A nanobody against grass Replication factor A protein 3

The starting design was a 123-residue nanobody, modelled with its three CDR loops and part of its framework against the strands and neighbouring loops of Replication factor A protein 3 from Poaceae.

Target sequence: MDTSAPSPFVNGETLKTFLGRRVRTVVQVQHNEGGVLLGLSTDGHQLTIRGASGAPEPPHYIEVIGIADSSLSIRAESCTDFGENFDQ

Starting nanobody: EVQLVESGGGLVQAGGSLRLFCAASGFTVDDYTMSWLRQAPGKRREWVALIVSEEFIRYADSVKDRFTISRDNAKNTVSLQMNSLKPEDTAIYFCARPGGGGMWPYYEDGFYWGQGTQVTVSS

Backbone model:
Amino acid sequence: MDTSAPSPFVNGETLKTFLGRRVRTVVQVQHNEGGVLLGLSTDGHQLTIRGASGAPEPPHYIEVIGIADSSLSIRAESCTDFGENFDQ
Amino acid sequence: EVQLVESGGGLVQAGGSLRLFCAASGFTVDDYTMSWLRQAPGKRREWVALIVSEEFIRYADSVKDRFTISRDNAKNTVSLQMNSLKPEDTAIYFCARPGGGGMWPYYEDGFYWGQGTQVTVSS
């Protein structure tokens, strides 16, 4: 039985404190090519999301759950598309 | 198990207000990005509001400055305050939580949805 808590939410400022851990974040897609996605975090930092093949075109908002593999990057395990048409 | 139940809909005159509620069970609303969507007759379901945290909230342009999304962690609910309602706001309103079902799950499989609550705005 898995009773673990949901993945902690991170933004660009806090990602580095969770290296090697599973995290949750929201980014606005800026660029998507070759399974590598650049996204703008909730606090305005650019993050690299690896392993996100099939990501939507900009400017969709997405939620990423994955492993923090550097101070500015996440290896995605789950991605959910919230779409576009939200204000900035 | 994960359940979302919307309530608070009804019939209201244009210019009026309603407050919708989404009661969540099986998870804590504060741990997920929560959202409201709506679907008018004959139209596609559209995003209305998104709350990632108290510091990151986004609204569709059509409802900005009239609608307010919020969370109540003590009651494990998400709310949508709707002010200055217009006939074009008439729709079934849905509360949604991401499903976490892997990489880019098919749209309907990517979220948990409630049954919806009907809002009807008369002119």
């Amino acid at each position: 039985m898995d009773t673990s808590a949901p993945s902690p939410f991170v933004n660009g400022e806090t990602l580095k404190t969770f290296l090697g851990r599973r995290v949750r974040t929201v980014v606005q897609v800026q660029h998507n090519e070759g399974g590598v996605l650049l996204g703008l975090s909730t606090d305005g930092h650019q993050l690299t999301i690896r392993g996100a093949s099939g990501a939507p075109e900009p400017p969709h908002y997405i939620e990423v759950i994955g492993i923090a593999d550097s101070s500015l990057s996440i290896r995605a395990e789950s991605c959910t598309d919230f779409g576009e048409n939200f204000d900035q | 198990e994960v359940q979302l139940v919307e309530s608070g809909g009804g019939l209201v005159q244009a210019g009026g207000s309603l407050r919708l509620f989404c009661a969540a069970s099986g998870f804590t609303v504060d741990d997920y990005t929560m959202s409201w969507l709506r679907q008018a007759p004959g139209k596609r379901r559209e995003w209305v509001a998104l709350i990632v945290s108290e510091e990151f909230i986004r609204y569709a342009d059509s409802v900005k400055d009239r609608f307010t999304i919020s969370r109540d962690n003590a009651k494990n609910t998400v709310s949508l305050q709707m002010n200055s309602l217009k006939p074009e706001d008439t729709a079934i309103y849905f509360c949604a939580r991401p499903g976490g079902g892997g990489m880019w799950p098919y749209y309907e499989d990517g979220f948990y949805w409630g049954q919806g609550t009907q809002v009807t705005v008369s002119s």

Numbering runs sequentially along each chain and follows no antibody scheme. The binder's W47 and L50 lay against target F82 and F86, CDR1 met target P6, R24 and E63, and CDR3 ran beside the target strand around C79. All structures and binding effects here were computed predictions, never measurements. Each candidate was built on the incumbent, the best design up to that point.

The first candidate carried L50→H in CDR2, where leucine touched target F82 and F86. Versus the incumbent, it was predicted to be a far weaker binder. It could not be placed reliably, but polar histidine plausibly suited this aromatic patch poorly.

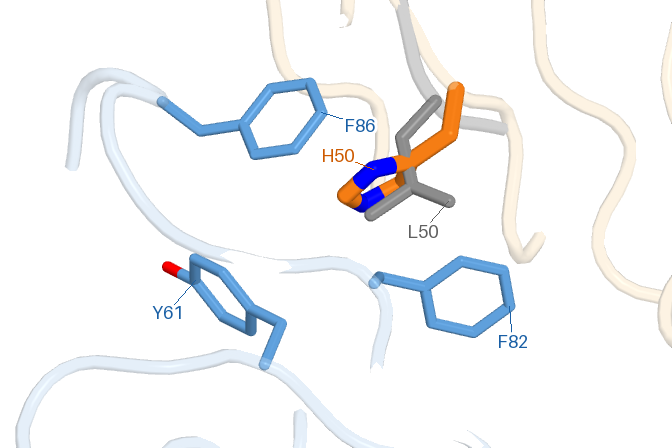
L50→H overlaid on the earlier pose near target Y61, F82 and F86, with the old side chain gray, the new one orange and target residues blue. Here and below, any dashes link polar atoms that lie close in one sampled model; the text goes by what most predictions agree on, which may be fewer bonds.

The swap W104→V replaced a CDR3 tryptophan that lay against target G54 to P56, I62 and C79 to D81, and hydrogen-bonded to the backbones of S53 and C79. With it, the modelled complex seemed far more loosely bound. Its geometry was uncertain, though valine presumably could neither span that surface nor replace the indole's hydrogen bond.

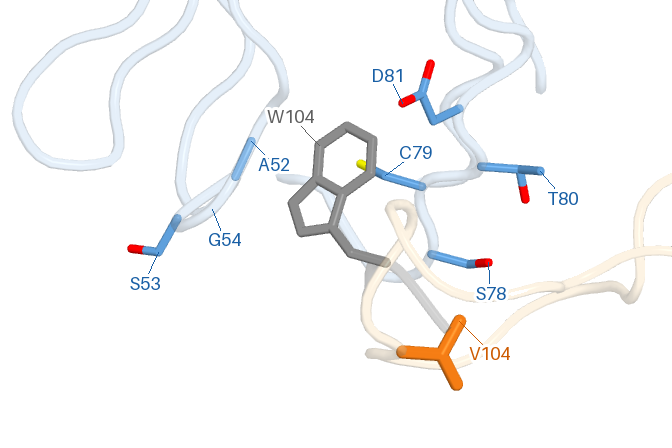
W104→V overlaid on the earlier pose, with target A52 to G54 and S78 to D81.

In CDR3, P98→D removed a proline resting on target E63, T80 and F82. Once it was made, the predicted interaction was severely undermined. No dependable pose emerged; aspartate may have repelled E63 or loosened a loop that proline had stiffened.

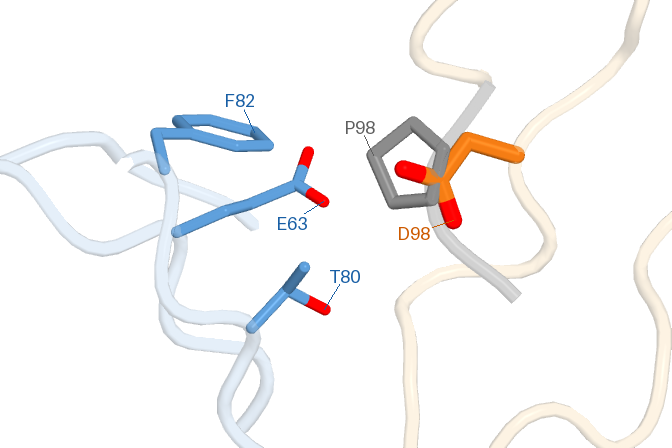
P98→D with target E63, T80 and F82.

L50→R/G100→H/W104→M changed the leucine on target F82 and F86, a glycine grazing S78 and T80, and the tryptophan beside I62 and C79. Set against the incumbent, its computed binding was far inferior. Its placement was unresolved and no swap could be singled out, although positions 50 and 104 had each been sensitive alone.

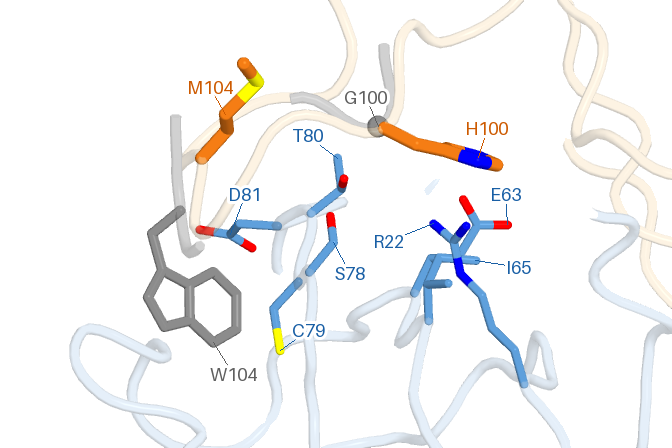
W104→M and G100→H with target residues including E63 and S78 to D81.

F56→M altered a CDR2 ring that leaned on target T42 and Y61. The prediction was weakened binding. The variant had no trustworthy pose, but flexible methionine may have been an imperfect substitute for a flat ring.

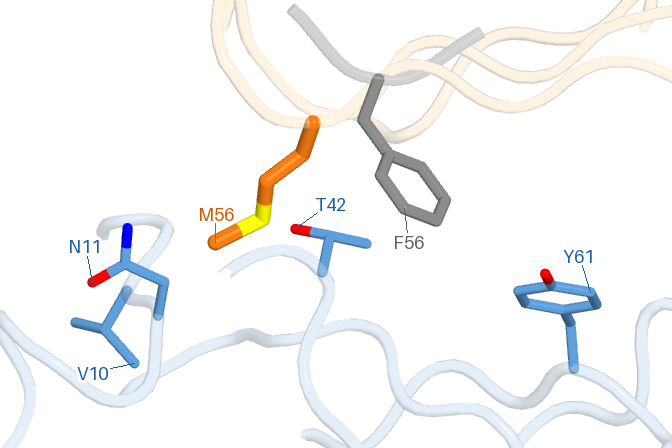
F56→M with target V10, N11, T42 and Y61.

F56→R put a positive charge at the same site by T42 and Y61. Versus the incumbent, it was expected to bind far more weakly. Again the pose was uncertain. Together, these swaps suggested that the site preferred a ring and tolerated charge less than a nonpolar chain.

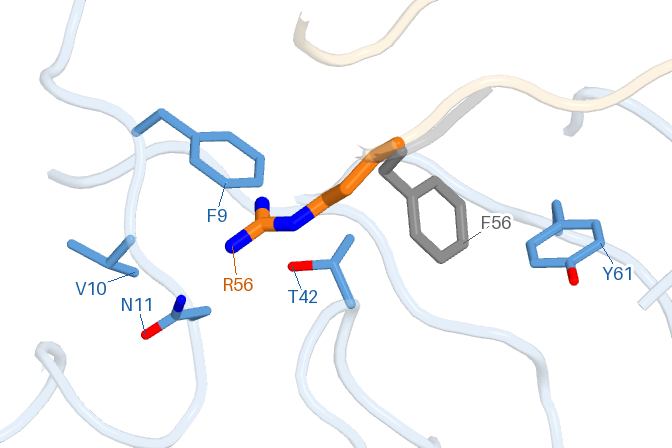
F56→R overlaid on the earlier pose, with target F9 to N11, T42 and Y61.

Y32→H/P105→S/G110→D replaced a CDR1 tyrosine on target P6 and CDR3 residues that brushed C79 and T80, respectively. The modelled complex seemed more tightly bound, and this candidate became the incumbent. The pose shifted: S105 paired its backbone with target C79 and D81 and touched T80, H32 skimmed R24, and D110 had no lasting contact. Binder D30 and V52 gained backbone hydrogen bonds to target R24, while W47, R58 and Y59 lost bonds to target F82, Y61 and D87. Replacing proline frees a backbone NH, which may have helped strand pairing, but no swap was tested alone.

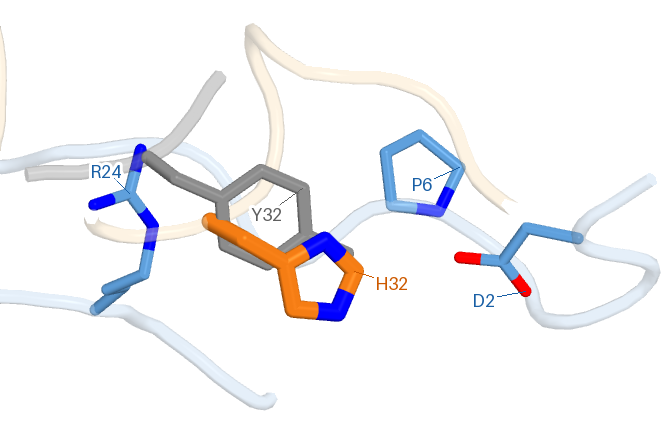
Y32→H with target D2, P6 and R24.

F111→Q exchanged a CDR3 phenylalanine that now rested on target T80. Once it was made, the predicted interaction was greatly strengthened, and the swap was kept. Glutamine made no steady contact itself, but binder Y107 gained backbone pairing with target D81, E55 reached N11 and R58 reached Q88, while W47 and S105 lost some packing. Removing the ring perhaps let CDR3 settle along the target strand.

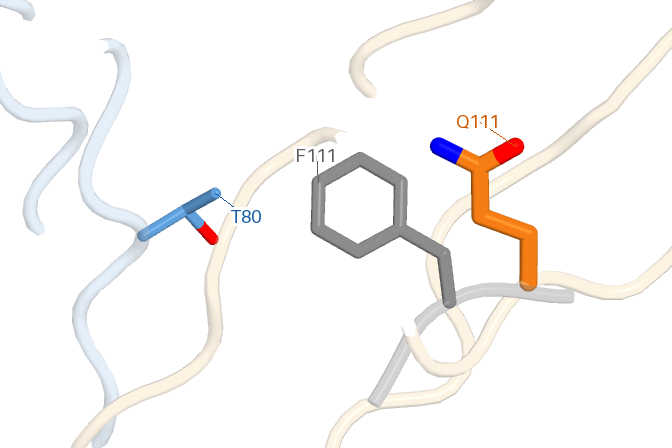
F111→Q with target T80.

S53→T/Y106→P/Y107→R changed a binder serine on target F9, a tyrosine on D81, and a tyrosine that paired with D81 and covered F82 and F86. Set against the incumbent, its predicted binding was far inferior. No reliable arrangement was found. Proline may have distorted the paired backbone and arginine sacrificed aromatic packing, but the effects could not be separated.

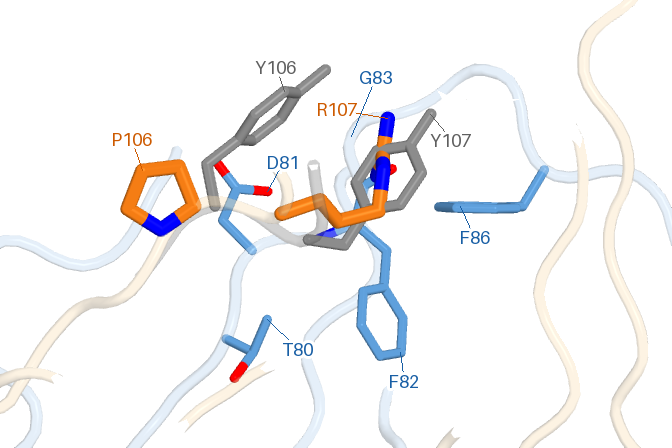
Y107→R and Y106→P with target T80 to G83 and F86.

In CDR1, T33→Y replaced a threonine hydrogen-bonded to target E63. The computed call was improved binding, making this the incumbent. Tyrosine lay against target T80 and F82, so extra packing on the aromatic patch apparently outweighed the lost bond.

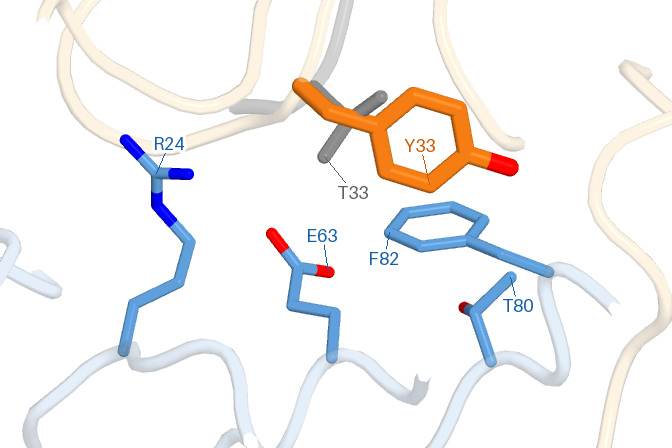
T33→Y with target R24, E63, T80 and F82.

E55→N changed a CDR2 glutamate that touched target F9 and hydrogen-bonded to N11 and T42. Versus the incumbent, it was predicted to be the weaker binder. Asparagine only grazed T42, probably being too short to keep those bonds, and a new bond from binder H32 to the target T3 backbone did not compensate.

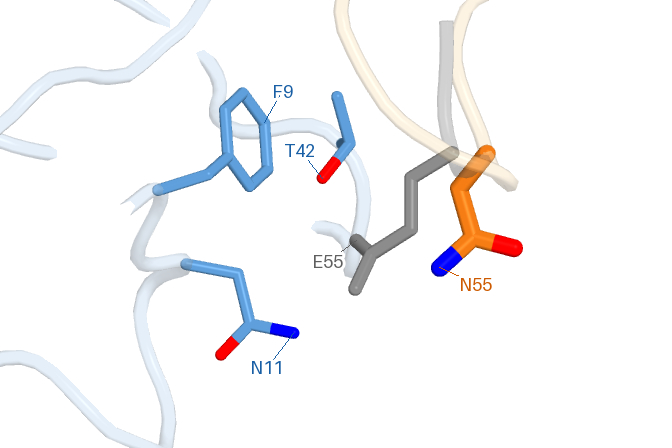
E55→N with target F9, N11 and T42.

H32→F replaced the histidine that skimmed target R24. The modelled complex seemed about as tightly bound, and the incumbent stayed. Phenylalanine merely brushed T3 and R24, suggesting that neither ring contributed much.

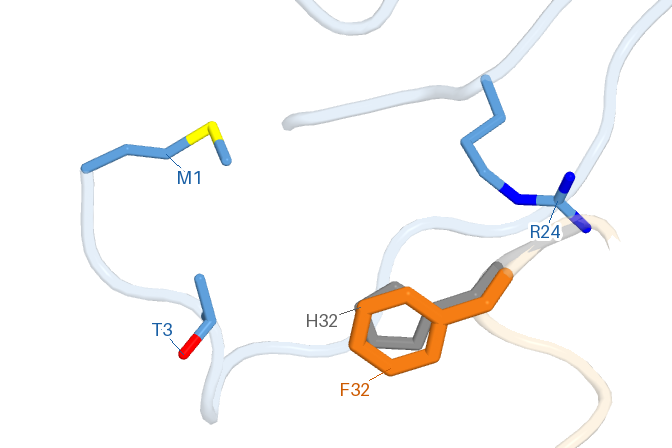
H32→F with target M1, T3 and R24.

Y33→W enlarged the ring lying on target T80 and F82. Once it was made, the predicted interaction was undermined. Tryptophan kept those partners, but binder D31 lost its hydrogen bond to the target S7 backbone, so the added bulk may have displaced CDR1.

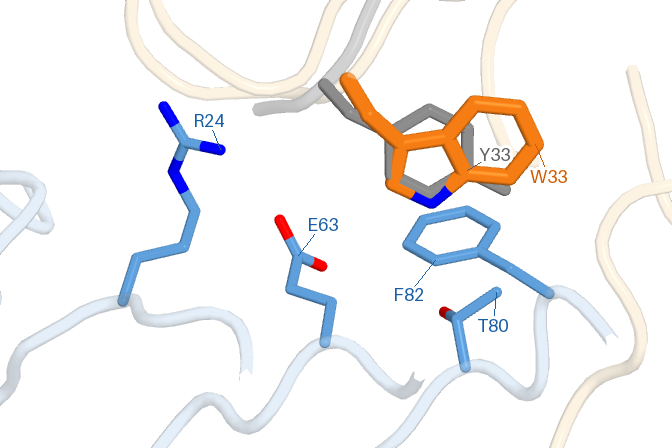
Y33→W with target R24, E63, T80 and F82.

D31→E/H32→D/M103→Y changed an aspartate engaging target P6, S7 and R24, the histidine near R24, and a methionine that touched A76 and E77 and paired with C79. Set against the incumbent, its computed binding was inferior. Y103 added hydrogen bonds to the target G51 and A76 backbones, but E31 kept only R24, D32 sat near negatively charged target E63, and W104 traded T80 and D81 for A52. Repulsion and lost contacts may jointly have outweighed the gains.

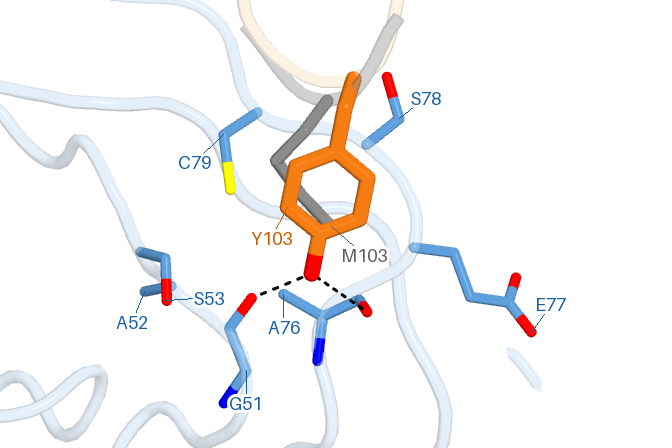
M103→Y with target G51 to S53 and A76 to C79.

Y112→D replaced a CDR3 tyrosine touching target M1. Predicted binding was essentially unchanged, and the swap was not kept. Aspartate found no stable partner, implying that contact with the target's terminus mattered little.

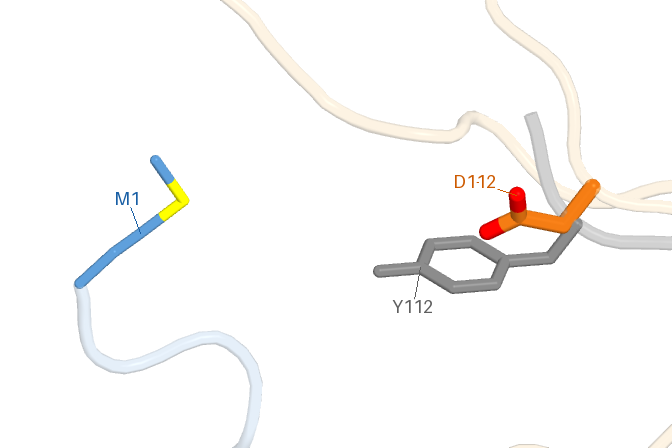
Y112→D with target M1.

D31→E/Y33→S/L50→W altered the aspartate by target P6, S7 and R24, the tyrosine on T80 and F82, and the leucine on F82 and F86. Versus the incumbent, it was expected to be far the weaker binder. E31 scarcely reached R24, S33 bonded to E63, and W50 extended onto V26 and E63. Binder V52 lost target F82, and E55 lost F9 and its bond to N11. Crowding in CDR2 and loss of the Y33 ring were both plausible causes.

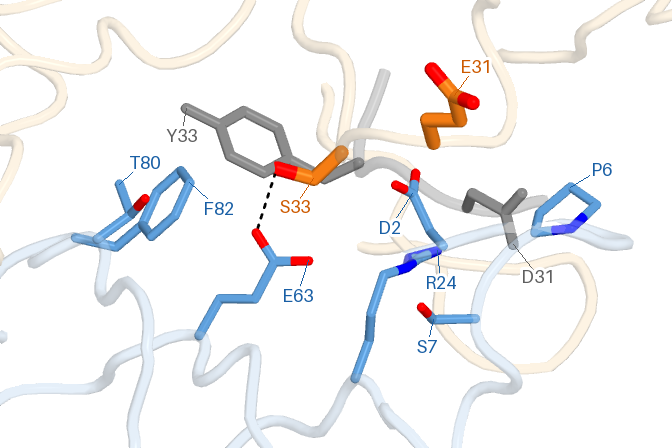
D31→E and Y33→S with target residues including P6, S7, R24, E63 and F82.

V52→I enlarged a CDR2 valine that sat among target F9, V26 and F82, its backbone bonded to R24. The modelled complex seemed far more loosely bound. Isoleucine kept those contacts, but binder E55 came away from target F9 and N11. The site was probably so snug that one extra carbon nudged the loop outward.

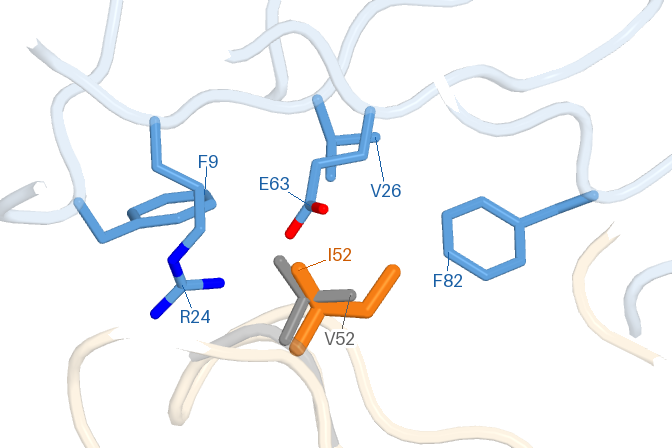
V52→I with target F9, R24, V26, E63 and F82.

The best design overall carried Y32→H/T33→Y/P105→S/G110→D/F111→Q. Its interface was modelled with confidence, and it was predicted to bind far better than the start.

Final nanobody: EVQLVESGGGLVQAGGSLRLFCAASGFTVDDHYMSWLRQAPGKRREWVALIVSEEFIRYADSVKDRFTISRDNAKNTVSLQMNSLKPEDTAIYFCARPGGGGMWSYYEDDQYWGQGTQVTVSS

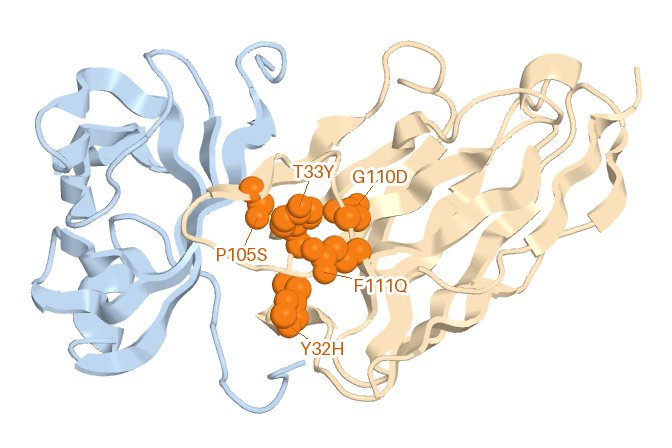
The final complex, with the target pale blue, the binder pale orange and side chains that differ from the start as orange spheres.

The predictions favored a binder that covered the target's hydrophobic face of F9, V26, F82 and F86 with closely sized side chains: tyrosine at 33, leucine at 50, valine at 52 and phenylalanine at 56, joined by Y107. In CDR3, they favored tryptophan at 104, between the target's G54 loop and C79 strand, and a backbone able to pair with C79 and D81 through positions 103, 105 and 107, with glutamine preferred to phenylalanine at 111. At the polar rim, the best design had a glutamate at 55 long enough to reach target N11 and T42, and an aspartate at 31 bonding to S7.

They disfavored extra bulk beyond Y33 or V52, histidine at 50, a small residue at 104, arginine or methionine at 56 and aspartate at 98. Combined swaps also cautioned, less directly, against proline in the pairing stretch and further negative charge near target E63.